Side-chain replacements in a minibinder against a TF-B3 domain-containing protein

Target, a TF-B3 domain-containing protein from Malvaceae: MTEIFKVVLDKIKKEKLRFHHNGGALPRGSNDLPVRNENGRSWKFNCKIEGGNCFSISGPEWRSFAKSKVNAMVTLYWEEDEHVYTIRVRN

Starting minibinder, 74 residues: SLLAEVKEIIRFLFQELNSSKGEFRTLVKAGPKKHAKQRKELTAEIKETKEQIKELKARLVRVAAEERRNHHHN

The two are predicted to dock like this:
């Protein structure tokens, strides 16, 4: 299990989240990133490399997921064994 | 506990704020006109982090007051 990002969401990040990742767990091109939570609910976030090791997550499903989670800590993981991205929210 | 969780989030935000301020100082030192867009974006992020810390500190006060009123400390 690899942590991709850990952030506390705010008014800027709920619309578009920029973060750094150099571990190779993210696709290099623009992609619909399939992500699920602990309850089995899934989203497809737009994931784009912005240059170097800088990535962004955005899109209508990101905004829908994130709008109720301002001030919450959100962590994205890559689960190597299951080949899935999982997202956790801590309020 | 909820109180402990809010405290941890505030601690994380102070760490992020300090990191963002350091990056801002580095960009100014490297050339004020060369990095204007990056500094503008970073200024907005710093402002949002400060507002967020203020909001969560208010939440912390409310949660602590609720625990005192309950007298049972569940």
């Amino acid at each position: 299990m690899t942590e991709i990002f850990k952030v506390v969401l705010d008014k800027i990040k709920k619309e578009k989240l920029r973060f750094h990742h150099n571990g190779g767990a993210l696709p290099r091109g623009s992609n619909d990133l399939p992500v699920r939570n602990e309850n089995g609910r899934s989203w497809k976030f737009n994931c784009k490399i912005e240059g170097g090791n800088c990535f962004s997550i955005s899109g209508p499903e990101w905004r829908s997921f994130a709008k109720s989670k301002v001030n919450a800590m959100v962590t994205l993981y890559w689960e190597e064994d299951e080949h899935v991205y999982t997202i956790r929210v801590r309020n | 506990s909820l109180l402990a969780e809010v405290k941890e989030i505030i601690r994380f935000l102070f760490q992020e704020l300090n990191s963002s301020k350091g990056e801002f100082r580095t960009l100014v030192k490297a050339g004020p006109k060369k990095h204007a867009k990056q500094r503008k974006e970073l200024t907005a992020e710093i402002k949002e982090t400060k507002e967020q810390i203020k909001e969560l500190k208010a939440r912390l006060v409310r949660v602590a007051a609720e625990e005192r009123r309950n007298h049972h400390h569940n």

The site centred on the target strand K6 to L9, the adjoining D10, K11 and I12, and nearby N71 and M73. From binder helix 1, I9, F12 and L13 gathered around target V8. From helix 2, E48 lay against target D10, K11 and I12, while Q52 and E55 hydrogen-bonded to target N71, and Q52 also to the backbone of target L9. All structures, gains, losses and ties described here were computed rather than measured.

The first variant, F12I, left predicted target engagement comparable to the starting design. In helix 1, the phenylalanine had covered target K6, V7, V8 and M73. Isoleucine kept all but V7, and binder E23 gained a salt bridge to target R18. The aromatic ring seemed dispensable, but the replacement was not kept.

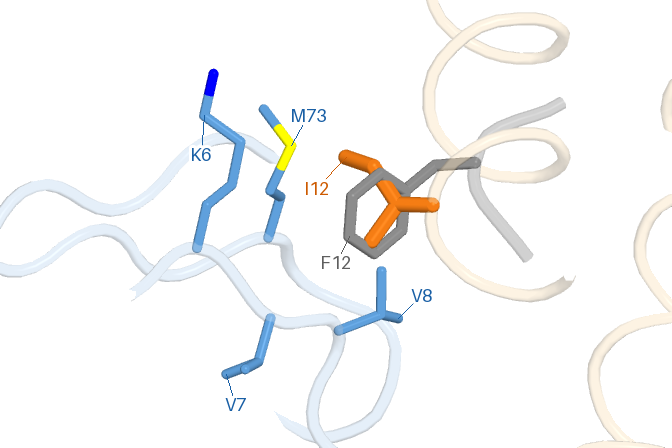
F12I beside target K6, V7, V8 and M73, with the old side chain gray, the new one orange and target residues blue. Each close-up shows one of several predicted models, with close polar atoms joined by dashes; the text counts only contacts that most of the models share.

With E48I, predicted binding improved greatly over the starting design. The helix 2 glutamate had held its negative charge near target D10. Isoleucine still rested on target D10 and K11, and binder I9 gained contact with target M73 and N91. Relief of charge repulsion was the likely benefit, and this became the best design so far.

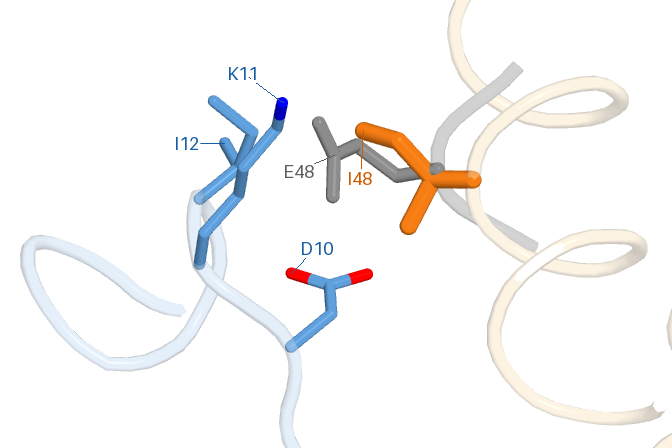
E48I with target D10, K11 and I12.

By the model's reckoning, L2I+E5K+E8D+Q52N was a far weaker binder than the best design so far. The three helix 1 replacements gave up only faint contacts. In helix 2, the shorter asparagine lost glutamine's hydrogen bonds to target N71 and the L9 backbone, and the binder shifted on the target. Those bonds were a plausible cause, although Q52N was not tested alone.

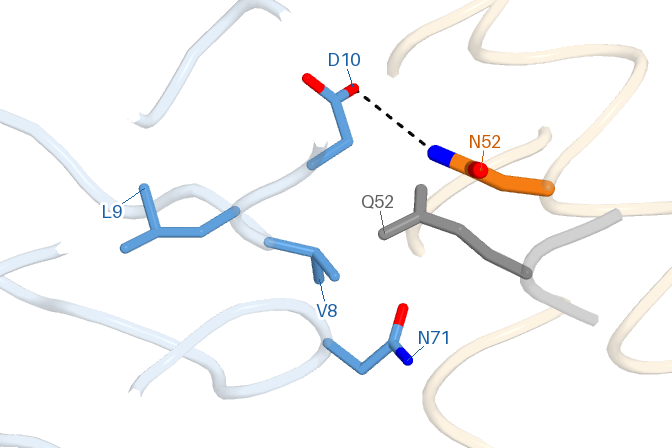
Q52N with target V8, L9, D10 and N71.

L56Q sharply reduced predicted engagement relative to the best design so far. The helix 2 leucine had only grazed target N71, yet the variant could not be placed reliably on the target. So slight a contact did not explain the loss; leucine may have supported the binder's own helix packing.

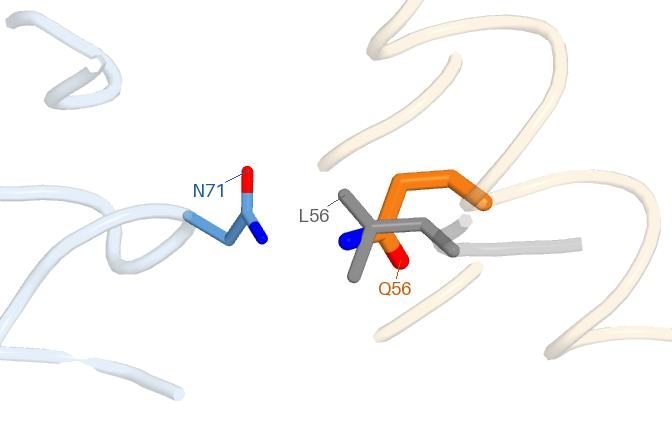
L56Q beside target N71.

With E16Q, modelled binding deteriorated versus the best design so far. The helix 1 glutamate had no lasting target contact, whereas glutamine hydrogen-bonded to the backbone of target V8. Binder I48 also reached target I12, but binder I9 left target M73. The new bond was apparently not enough to help, and the contacts gave no clear reason for the decline.

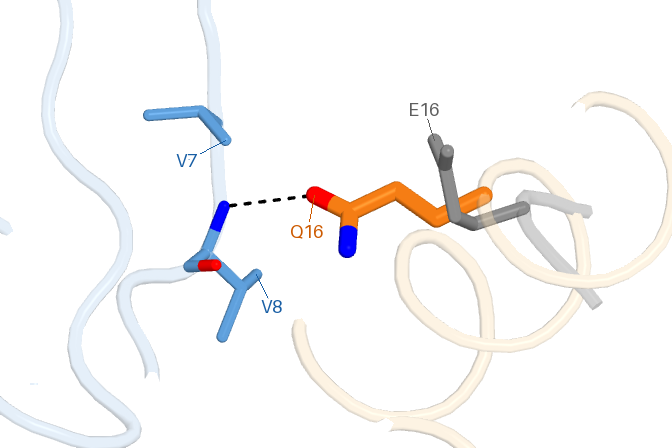
E16Q beside target V7 and V8.

The model rated R59V a far weaker binder than the best design so far. Arginine had reached from helix 2 to hydrogen-bond with the backbone of N91, the last residue of the target chain. Valine is short and cannot make that side-chain bond, which may be why no dependable binding arrangement emerged.

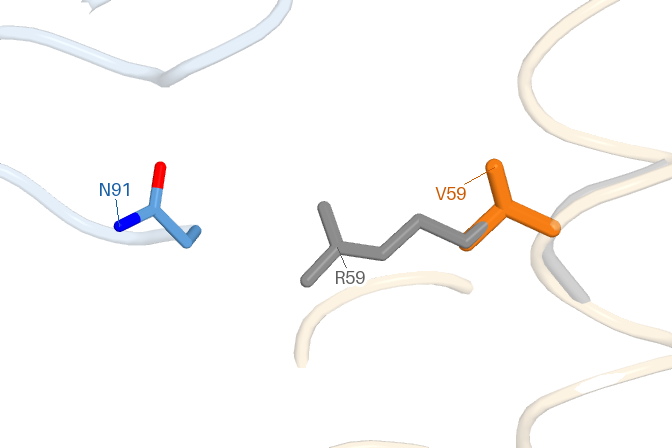
R59V laid onto the earlier design's pose, beside target N91.

F12V gave predicted engagement comparable to the best design so far and was not kept. Valine touched the same target residues as phenylalanine: K6, V7, V8 and M73. Binder E8 gained a salt bridge to target K6, but binder R11 approached that same positive charge, and binder I9 and E55 lost contacts. These changes may have cancelled out.

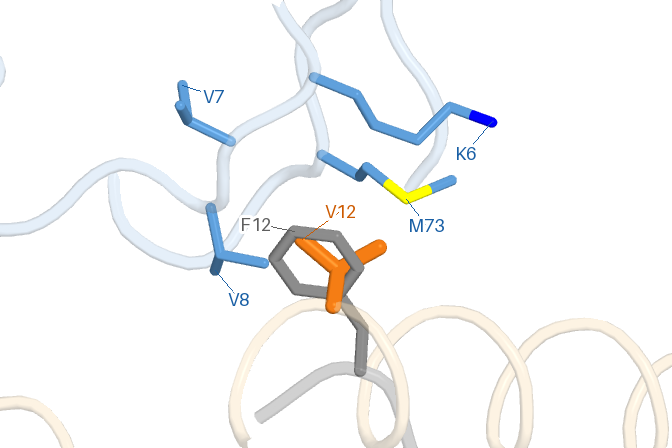
F12V with target K6, V7, V8 and M73.

With E5I, predicted binding improved over the best design so far. Glutamate, early in helix 1, had merely brushed target R90 and N91. Isoleucine settled against both, and binder E8 formed a salt bridge with target R90, though binder I9 left target N91. A nonpolar side chain probably suited the hydrocarbon stem of the arginine. E5I was carried forward with E48I.

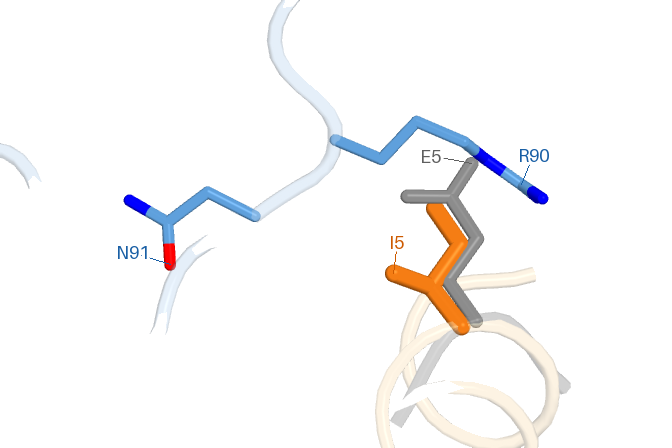
E5I beside target R90 and N91.

By the model's reckoning, F12V+I48M+L56K+R59E bound more weakly than the best design so far. V12 lost target M73, M48 traded target K11 for I12, and K56 only skimmed target N71, where leucine had by now been in firm contact. E59 lost the hydrogen bond to target N91. F12V alone had been neutral, which cast suspicion on the helix 2 replacements without singling one out.

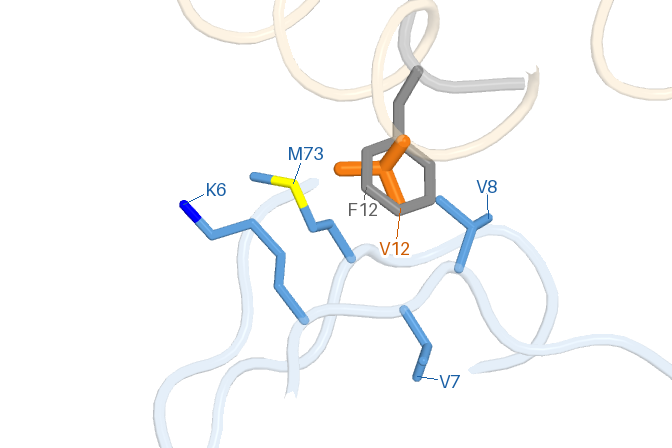
F12V, one of the combined replacements, with target K6, V7, V8 and M73.

I9R greatly reduced computed engagement relative to the best design so far. The helix 1 isoleucine had nestled against target V8 and M73. Arginine kept M73 and bonded to the backbone of target N71, but left V8 and brought positive charge near target R90. Binder I5 also lost its contacts. The new bond seemed a poor exchange for nonpolar packing.

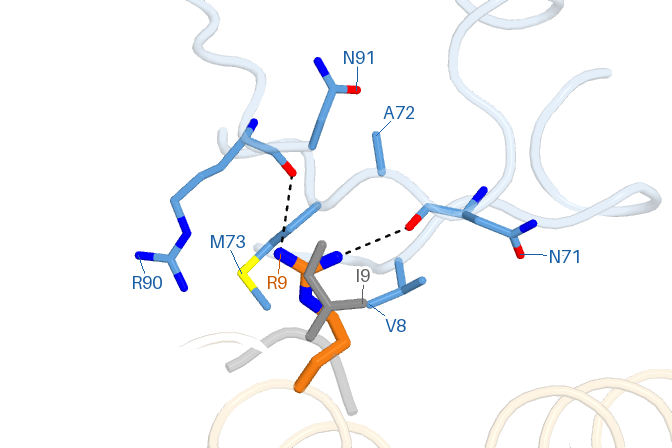
I9R among target V8, N71, A72, M73, R90 and N91.

With I9Q, predicted binding deteriorated severely versus the best design so far, and the model found no convincing placement for the binder. Glutamine is uncharged, so repulsion alone could not account for both results at this position. More likely, target V8 and M73 needed a hydrophobic partner.

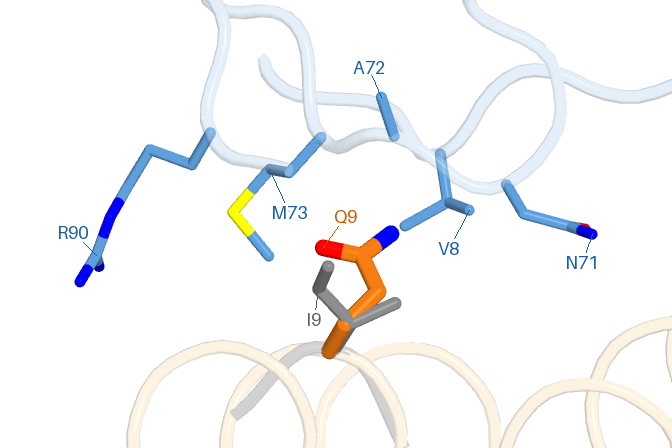
I9Q laid onto the earlier design's pose, among target V8, N71, A72, M73 and R90.

The model judged L2Q+F12I+Q52L+R59L a far weaker binder than the best design so far. The complex was too uncertain for its contacts to be read. Binder L2 had been peripheral and F12I alone neutral, so the likelier problem was that leucines at 52 and 59 could not supply the hydrogen bonds to target L9, N71 and N91.

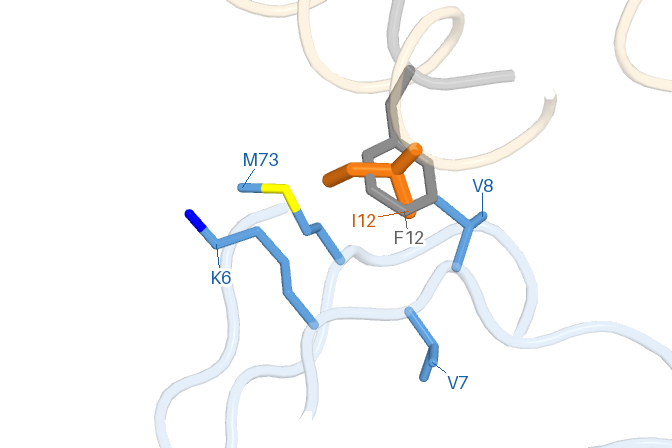
F12I, one of the combined replacements, with target K6, V7, V8 and M73.

Q38R left predicted engagement comparable to the best design so far. Neither glutamine nor arginine at this helix 2 position held a persistent target contact, consistent with the neutral result. The replacement was not kept.

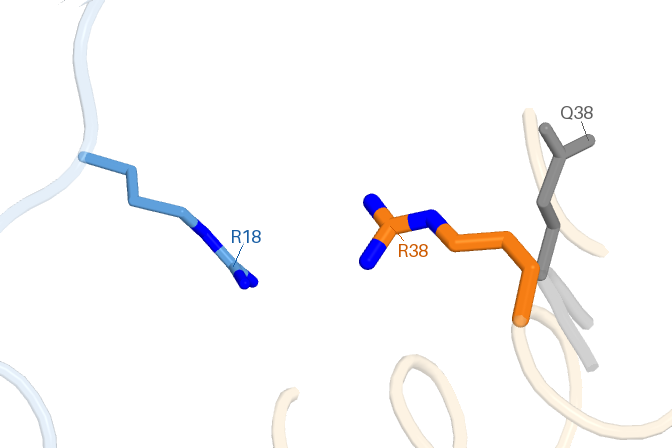
Q38R with target R18.

With I9N+F12Y+Q52H+L56H, modelled binding fell far below the best design so far. N9 bonded to the backbone of target N71 but lost target M73, and Y12 lost target V7 and V8. Both histidines stayed in touch with target N71, but H52 lacked the bond to the target L9 backbone. The result fitted the earlier cost of polarity at binder position 9, though the blame could not be divided.

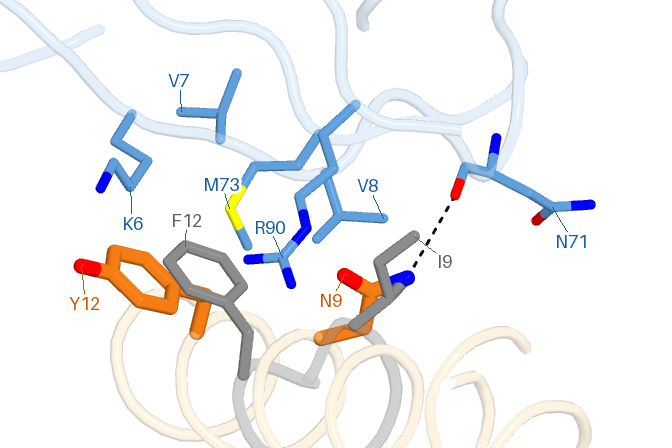
F12Y and I9N with target K6, V7, V8, N71, M73 and R90.

By the model's reckoning, E55V was about as good a binder as the best design so far, which stayed unchanged. Valine in helix 2 gave up the glutamate's hydrogen bond to target N71 and retained only a glancing contact. That bond therefore appeared to contribute little.

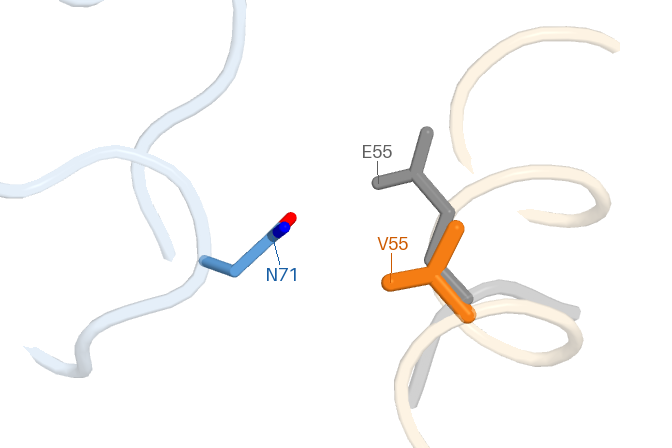
E55V beside target N71.

F12V+E16Q+Q38R+I48V improved predicted engagement relative to the best design so far, and all four replacements were carried forward. V12 kept target K6, V7 and V8 but not M73, while Q16 lay along target V7 and V8 and bonded to the V8 backbone. R38 leaned on target R18 despite their like charges, and V48 kept only target D10. Binder E8 moved its salt bridge from target R90 to K6. Singly, F12V and Q38R had been neutral and E16Q unfavorable, and I48V was never isolated. The smaller residue at 12 may have let Q16, a helical turn away, settle onto the strand, but no one replacement could be credited.

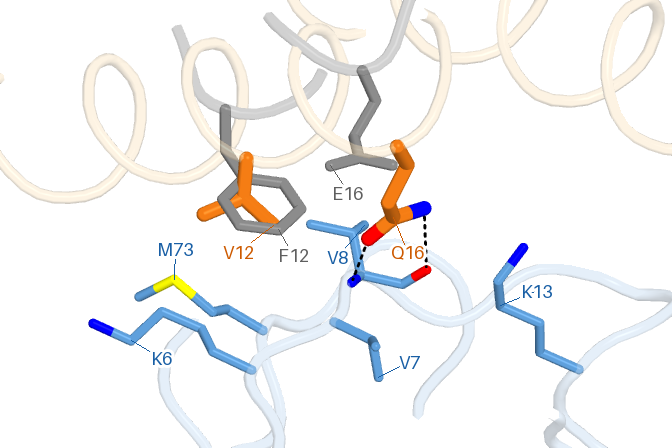
F12V and E16Q with target K6, V7, V8, K13 and M73.

With R59E, predicted binding deteriorated versus the best design so far. Glutamate lost the bond to the target N91 backbone. Along helix 2, Q52 also lost contact with target D10, and E55 and L56 with target N71, suggesting that arginine had held this stretch against the target.

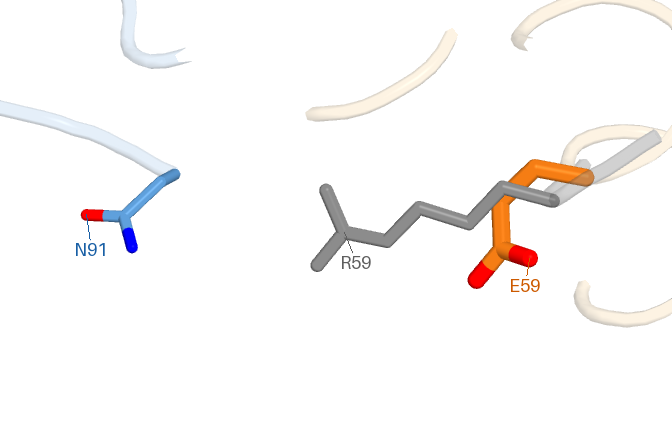
R59E beside target N91.

The model rated R59L a weaker binder than the best design so far. The bond to target N91 disappeared, binder E55 and L56 again left target N71, and binder I5 left target R90. Valine, glutamate and leucine had all fared worse here, pointing to a need for arginine's reach and hydrogen-bond donors.

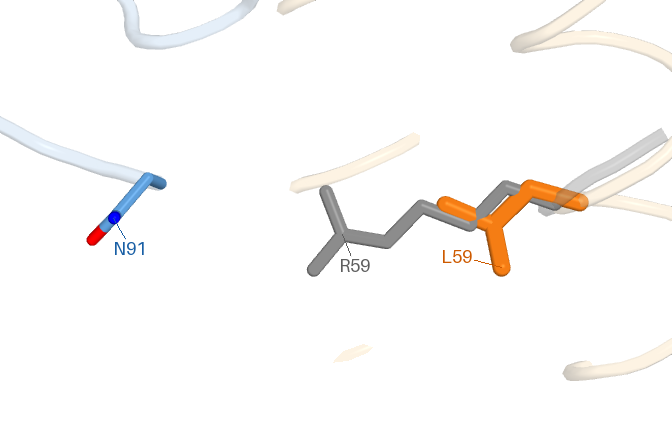
R59L beside target N91.

L2N+R11E+L13M+V48F strongly reduced predicted engagement relative to the best design so far. N2 lost a faint touch on target N91, E11 removed a like-charge pairing with target K6, and M13 kept target V8. F48 reached target K11 as well as D10, but binder Q52 lost target D10, and binder E55 and L56 lost target N71. New salt bridges to target K13 and R18 did not compensate. The bulky ring may have displaced helix 2, although it was not tested alone.

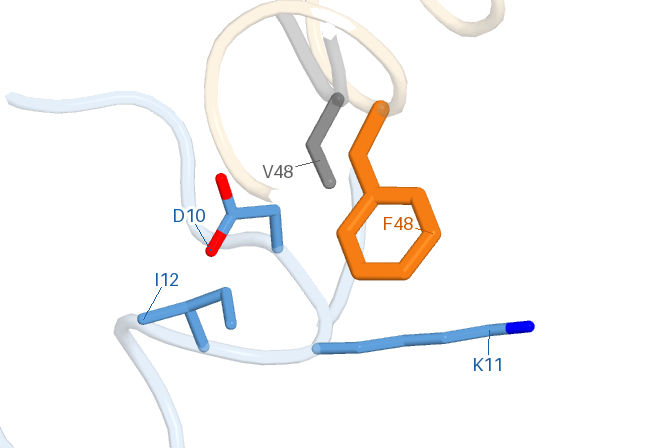
V48F with target D10, K11 and I12.

The best design overall carried E5I+F12V+E16Q+Q38R+E48V relative to the start and was predicted to bind far better than it.

Final sequence: SLLAIVKEIIRVLFQQLNSSKGEFRTLVKAGPKKHAKRRKELTAEIKVTKEQIKELKARLVRVAAEERRNHHHN

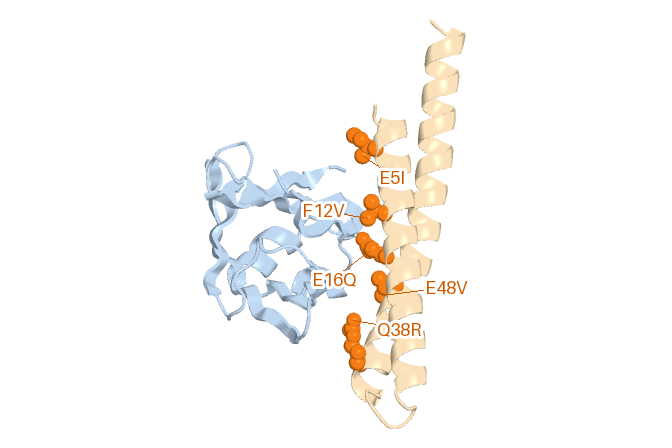
The whole final complex, with the target pale blue, the binder pale orange and side chains that differ from the start as orange spheres.

On binder helix 1, the predictions favored a nonpolar face, with I9 and L13 on target V8 and I5 against target R90. Position 12 accepted phenylalanine, isoleucine or valine, while Q16 was favored only as part of a combination. On helix 2, they favored a compact hydrophobic residue at 48 beside target D10, leucine at 56, and arginine at 59 to reach target N91. Binder Q52, bridging target N71 and the L9 backbone, also seemed worth keeping, though it was only ever replaced in groups. Binder positions 38 and 55 tolerated the replacements tried.

The predictions argued against an acid facing target D10, polar residues at binder positions 9 and 56, and loss of binder R59. Extra hydrogen bonds or peripheral salt bridges did not rescue variants that gave up those central features.